# Interface mutations in a minibinder against holo-ACP synthase

This site on holo-ACP synthase from Methanomicrobiales sets aromatic and aliphatic side chains among acidic and other polar ones. A binder must cover the nonpolar surface while leaving the charged groups either paired or exposed to water.

Target sequence: MDFMQISIGTDIVTIRRFNDIVNNEEYSFLQKNYSDNELDYCFSKENACSHLAGRFAGKEAVIKALYAYGLKPVAYKKIEILNDENGVPKVWIKVKSYEKLKTEISISHCEDKAIAFAIIYGVLEK

Starting minibinder, 84 residues: NDDDDDDDEELNEKRIQALIVMIFSLKWALIRNPDDPEVVEAVNELIKEIETALKNKQYKEAKRLWKKQMKLFEYIRERRRRQQ

Computed backbone of the complex, before any changes:
Amino acid sequence: MDFMQISIGTDIVTIRRFNDIVNNEEYSFLQKNYSDNELDYCFSKENACSHLAGRFAGKEAVIKALYAYGLKPVAYKKIEILNDENGVPKVWIKVKSYEKLKTEISISHCEDKAIAFAIIYGVLEK
Amino acid sequence: NDDDDDDDEELNEKRIQALIVMIFSLKWALIRNPDDPEVVEAVNELIKEIETALKNKQYKEAKRLWKKQMKLFEYIRERRRRQQ
Repeated sequence: MDFMQISIGTDIVTIRRFNDIVNNEEYSFLQKNYSDNELDYCFSKENACSHLAGRFAGKEAVIKALYAYGLKPVAYKKIEILNDENGVPKVWIKVKSYEKLKTEISISHCEDKAIAFAIIYGVLEK
Repeated sequence: NDDDDDDDEELNEKRIQALIVMIFSLKWALIRNPDDPEVVEAVNELIKEIETALKNKQYKEAKRLWKKQMKLFEYIRERRRRQQ
């Protein structure tokens, strides 16, 4: 291995999709794709659906960055995105073979859409 | 003025959606915490209050009810911590 590999991913999600999930009481979608910590955080906010959408876009962005890195995708629930004390989103890929990867994420939203950008870098030993 | 806010269709749609999300999150709290009768009673009472606001088109209540919900969630979290 001669160089640090860097890859990126981005995704855009319509927030109304998550309003529809709430309106239809689709709890199983939330249980499948989000950790309990993520759900607790999102529902602590007035604009919960915007936060759900942002995390989903973040998970998609990470998956795209993994593909660009040459790695296999992971289940959405294995990608946990939580804000630190300063409101900065932090991401963990809960897959043992990926634990040495460094992952950074940024999330933004407007009235109707959320966007996320992910960067993955570092070296896997093999 | 406040009366003009009552006629704002776009603002009221946001308030209605917020009230629906609040009911959803409270029902989710019941699913996760079924065995504490004081918590169940308090959560159901707040759900009823939110449903009444929706029925009566009292959409300006959304912010007050949300704050009440956040205090209830803090109470539930503290109660569970003390029981561990």

The binder's helix 1 lies across target Tyr27 and Phe43, and its helix 3 meets target Ser44, Lys45 and Glu46. All structures and binding effects described here come from computation, not experiment. Each mutant is made from, and compared with, the working design, meaning the best design up to that point.

Mutant 1. F24L replaces a helix 1 ring that rests against target Val22, Glu25, Tyr27, Leu30 and Phe43; Phe24 also makes a backbone hydrogen bond with Tyr27. Relative to the working design, the mutation sharply lowers predicted affinity. No reliable complex emerges, perhaps because branched leucine fits poorly where the flat ring lay.

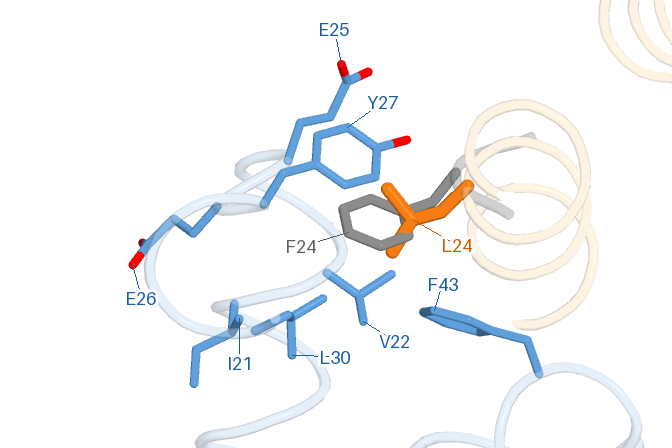
F24L, with the old side chain in gray, the new one in orange, and target residues including Val22, Tyr27 and Phe43 in blue. Only one of the repeated predictions is pictured each time, with dashes for its possible hydrogen bonds; the text follows the consensus of the predictions, so the two can differ.

Mutant 2. K14R, Q17E and S25D alter helix 1, where Lys14 has no stable partner, Gln17 hydrogen-bonds to target Asn23 and Ser25 touches target Phe43. The mutant's modelled grip is far looser than before. Its placement is uncertain. Burying aspartate against a phenyl ring is plausibly costly, although this mutant cannot separate the three effects.

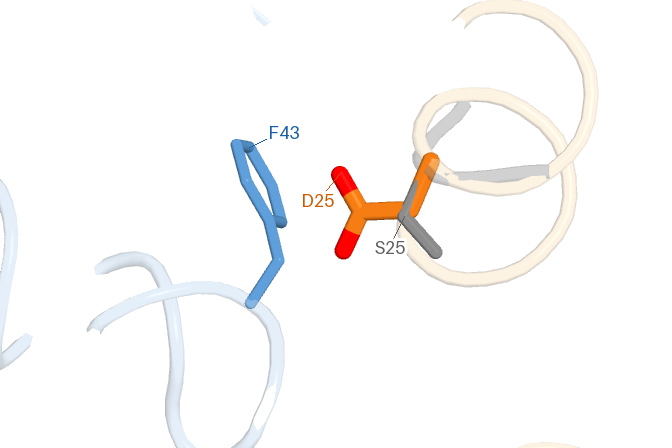
S25D beside target Phe43, with the mutant superimposed on the earlier pose.

Mutant 3. W66H changes a helix 3 residue that lies against target Lys45 and Glu46. After the mutation, predicted affinity is lower. His66 retains only Glu46, suggesting that the smaller ring covers this loop less well.

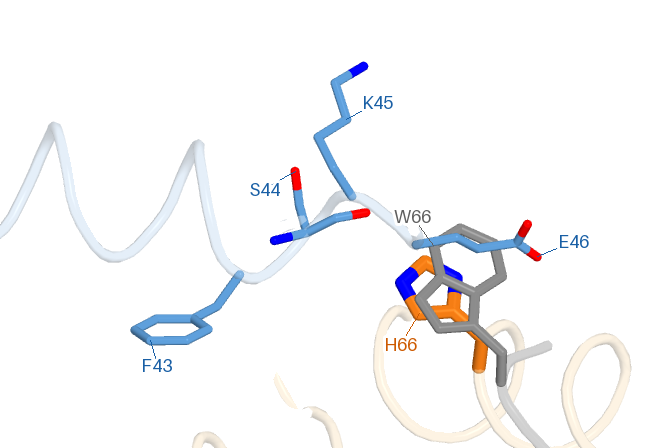
W66H with target Phe43, Ser44, Lys45 and Glu46.

Mutant 4. I20E, F24A and W66L replace Ile20, which grazes target Val22 and Asn23, along with the central Phe24 and loop-facing Trp66. Together they are expected to weaken the complex. The binder shifts: Glu20 grazes Asn23, Ala24 keeps Val22 and the backbone bond to Tyr27, and Leu66 touches Glu46. Binder Met70 gains target Lys45 and Glu46, and binder Phe73 gains Phe43, apparently without making up for the losses.

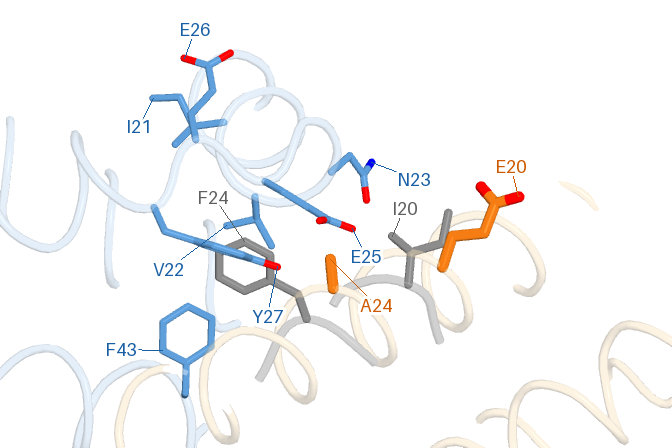
F24A and I20E near target Val22, Asn23, Tyr27 and Phe43.

Mutant 5. F24D substitutes a carboxylate for the ring among target Val22, Tyr27, Leu30 and Phe43. Following the mutation, computed binding is greatly reduced. The model finds no dependable arrangement, probably because the charge would lose its hydration in a largely nonpolar space near target Glu25.

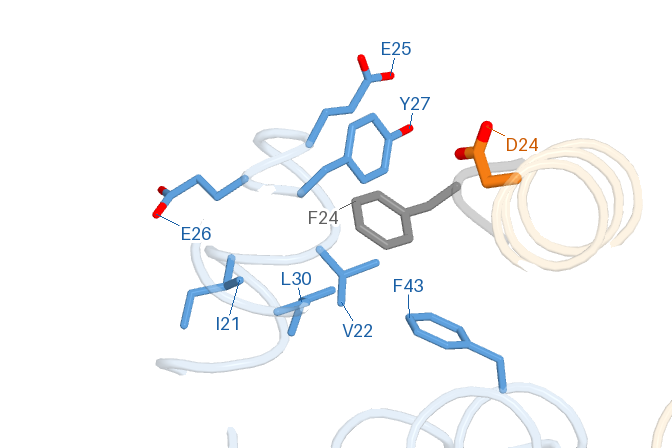
F24D amid target Val22, Glu25, Tyr27, Leu30 and Phe43.

Mutant 6. S25L enlarges the small residue facing target Phe43. Against the working design, it lowers predicted affinity by a wide margin. No contacts can be assigned with confidence; the helix may sit too close to Phe43 to admit leucine.

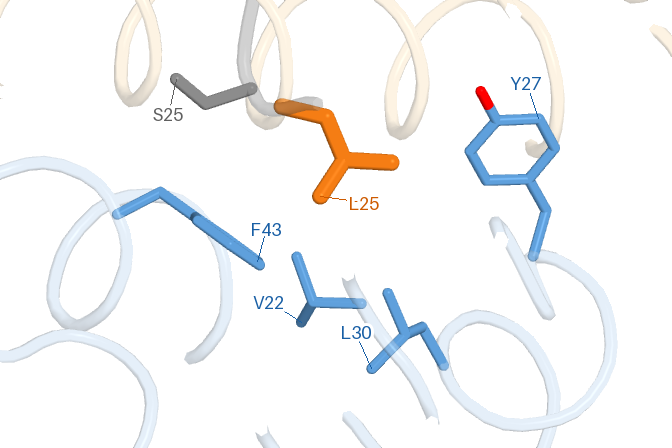
S25L with target Val22, Tyr27, Leu30 and Phe43.

Mutant 7. K14R alone changes a residue with no lasting target contact. The predicted grip is about as tight as before. Arg14 forms a salt bridge with target Glu111, which may be too exposed to add much. The mutation is not kept, and its neutrality points to Q17E, S25D or both as the trouble in mutant 2.

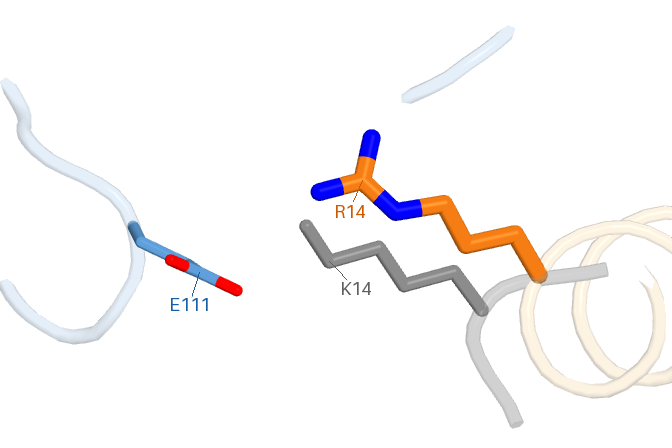
K14R and target Glu111.

Mutant 8. F24I puts a β-branched side chain in place of the ring contacting target Val22, Tyr27 and Phe43. Computed affinity is much lower afterwards. As with leucine, the binding mode is unresolved, so hydrophobicity alone seems insufficient here.

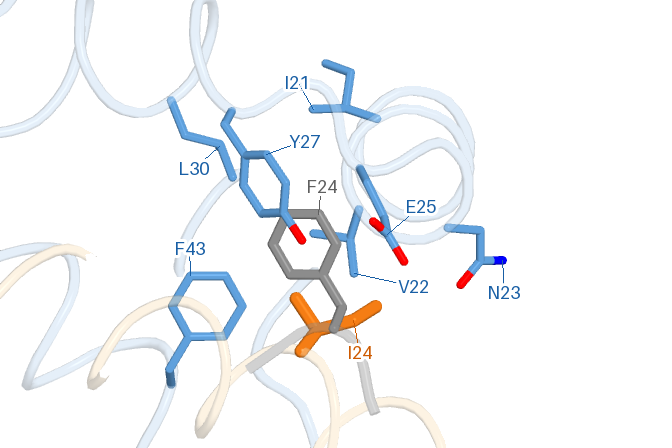
F24I among target Val22, Tyr27, Leu30 and Phe43.

Mutant 9. I31L exchanges the isoleucine lying on target Tyr27 for its isomer. This is expected to leave the complex about as stable. Leu31 meets the same ring, suggesting some tolerance of shape, and the working design retains Ile31.

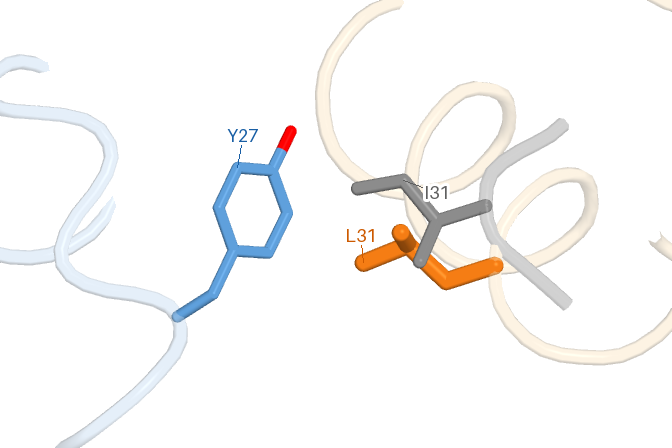
I31L beside target Tyr27.

Mutant 10. Q17Y, I31V and W66H alter the partners of target Asn23, Tyr27 and the Lys45–Glu46 loop, respectively. Following these mutations, predicted binding is strongly reduced. No convincing complex forms. W66H is less damaging alone, so one or both helix 1 mutations probably add to the loss.

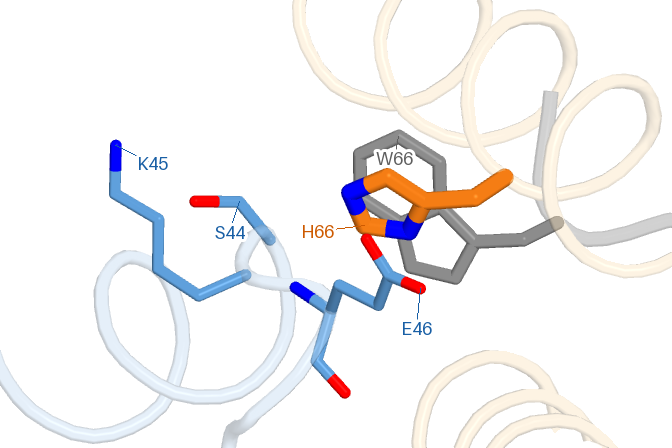
W66H near target Ser44, Lys45 and Glu46.

Mutant 11. F73P replaces a helix 3 residue that only brushes target Phe43. Compared with the working design, it greatly lowers modelled affinity. The binder has no well-defined position. Proline lacks a backbone amide hydrogen, so a disrupted helix is a likelier cause than loss of that slight contact.

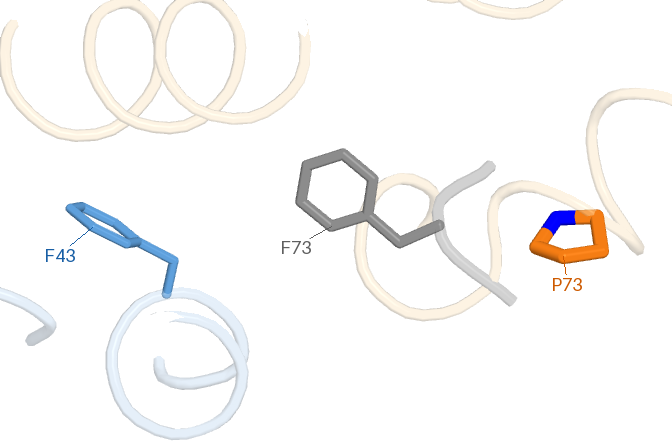
F73P near target Phe43, with the mutant overlaid on the earlier pose.

Mutant 12. F24W enlarges the ring that contacts target Val22, Glu25, Tyr27, Leu30 and Phe43. The computed grip is looser than before. Trp24 keeps these neighbours but loses the backbone hydrogen bond. Binder Lys27 loses its salt bridge to Glu25, and binder Trp28 leaves Tyr27. The indole may crowd this region, outweighing new contacts from Trp28 to target Asp36 and Asp40 and from binder Arg32 to Asp36.

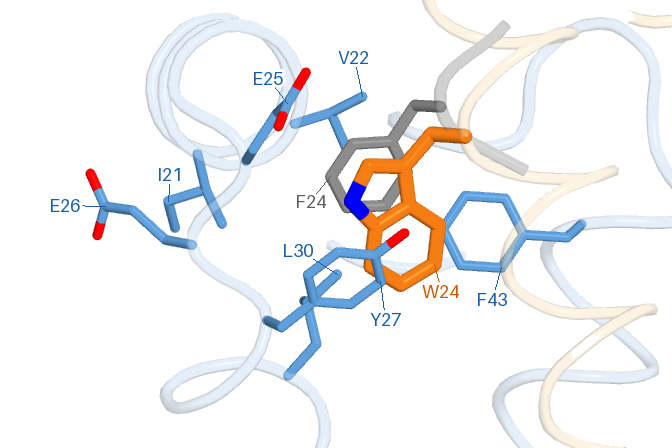
F24W with target Val22, Glu25, Tyr27, Leu30 and Phe43.

Mutant 13. S25A removes the hydroxyl from the residue against target Phe43. After this mutation, predicted affinity is higher, and the mutant becomes the working design. Ala25 still touches Phe43, and binder Arg32 gains a salt bridge to target Asp36. A methyl group probably suits the ring by being both small and easy to desolvate.

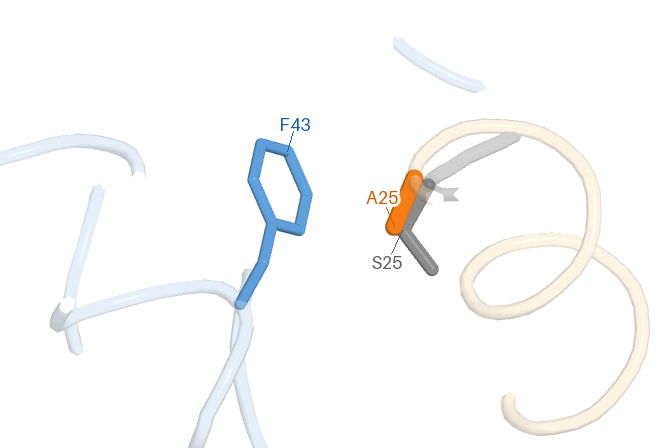
S25A beside target Phe43.

Mutant 14. E10Y, K27I and K63Q replace Glu10, near the like-charged target Glu111; Lys27, paired with target Glu25; and Lys63, which skims target Glu46. The combination is expected to weaken the complex severely. No trustworthy pose results. Losing the Lys27 salt bridge and positive charge beside an acidic surface may be responsible, but no mutation is isolated.

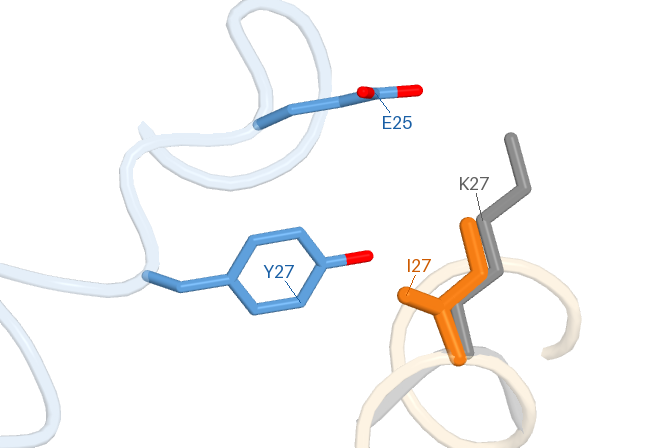
K27I near target Glu25 and Tyr27, with the mutant placed on the earlier pose.

Mutant 15. R77L changes a helix 3 residue without a consistent target partner. Following the mutation, modelled binding is essentially unaltered. Leu77 just reaches target Asp40, while binder Phe24 loses its backbone bond to Tyr27 at no evident net cost. The mutation is not carried forward.

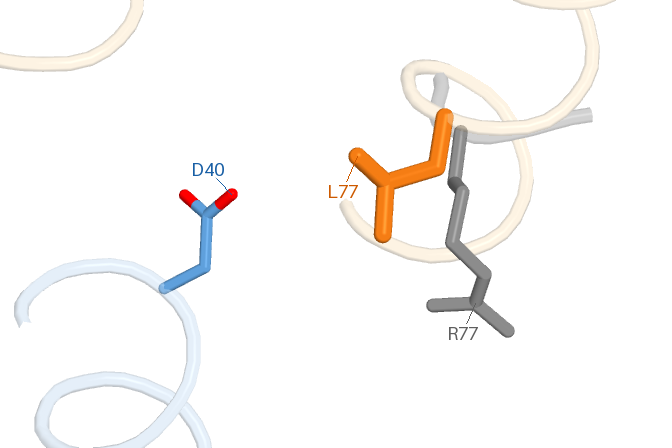
R77L and target Asp40.

Mutant 16. V21T, F24A and W66R replace Val21 on target Phe43, Phe24 in the nonpolar patch, and Trp66, now against target Ser44, Lys45 and Glu46. They raise predicted affinity above that of the working design, and all three are kept. Thr21 lightly touches target Val22, Ala48 and Cys49, and Ala24 meets Val22, Tyr27 and Phe43. Arg66 hydrogen-bonds to the Ser44 and Lys45 backbone and lies along Glu46. Elsewhere on the binder, Ile20 settles against Asn23, Met70 leaves Ser44, and Trp28 trades Tyr27 for contact with Asp36 and a hydrogen bond to Asp40. The new polar contacts may offset the lost ring, but credit cannot be divided. F24A also occurs in mutant 4, so the accompanying residues appear to matter.

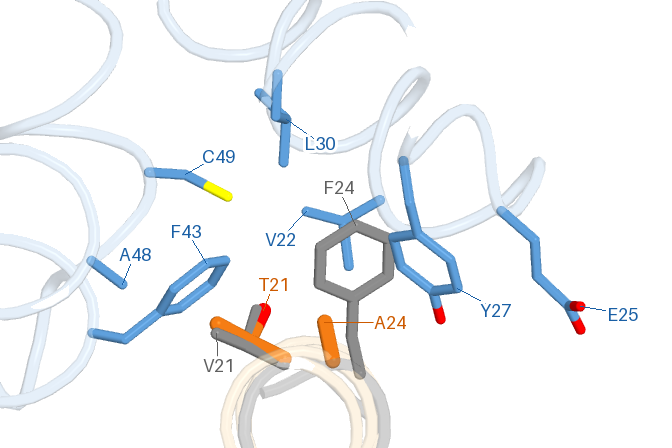
F24A and V21T with target Val22, Tyr27, Phe43, Ala48 and Cys49.

Mutant 17. I20L moves the branch point of the side chain resting on target Asn23. The predicted grip is tighter than before, and the mutation is kept. Leu20 still contacts Asn23, while binder Lys27 gains packing against target Glu25. These small changes do not clearly explain the gain; leucine's greater helix propensity may contribute.

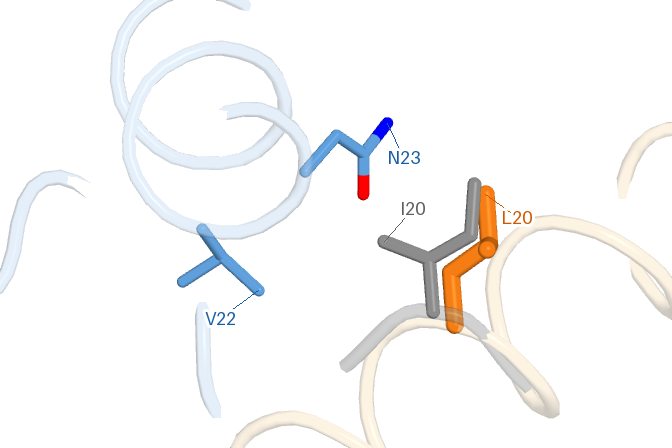
I20L near target Val22 and Asn23.

Mutant 17 is the best design overall. It carries I20L, V21T, F24A, S25A and W66R and is predicted to bind far better than the starting design.

Final sequence: NDDDDDDDEELNEKRIQALLTMIAALKWALIRNPDDPEVVEAVNELIKEIETALKNKQYKEAKRLRKKQMKLFEYIRERRRRQQ

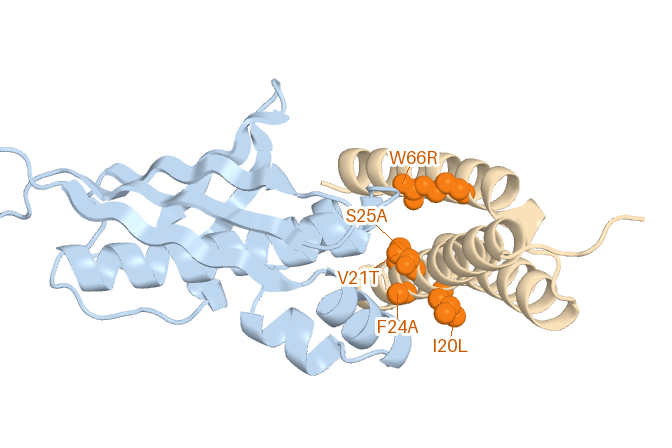
The final complex, with the target pale blue, the binder pale orange, and side chains that differ from the start as orange spheres.

Against this target, the predictions favor a helix 1 with compact residues facing the nonpolar patch: alanine at binder position 25 on target Phe43 and, in company with Thr21 and Arg66, alanine at 24 on target Val22. Binder Trp28 spans target Tyr27, Gln31, Asp36, Leu39 and Phe43 and hydrogen-bonds to Asp40, while isoleucine or leucine at 31 covers Tyr27. Binder Leu20 and Gln17 engage target Asn23.

Around this core, the models favor basic side chains. Binder Lys27 pairs with target Glu25, Arg32 with Asp36 and Asp40, and Arg80 with Asp40, while Arg66 bonds to the Ser44 backbone. The roles of Trp28, Arg32 and Arg80 rest on modelled contacts alone, since none is mutated. The predictions disfavor leucine, isoleucine, aspartate or tryptophan at 24, bulk and possibly charge at 25, histidine at 66, and proline at 73 within helix 3.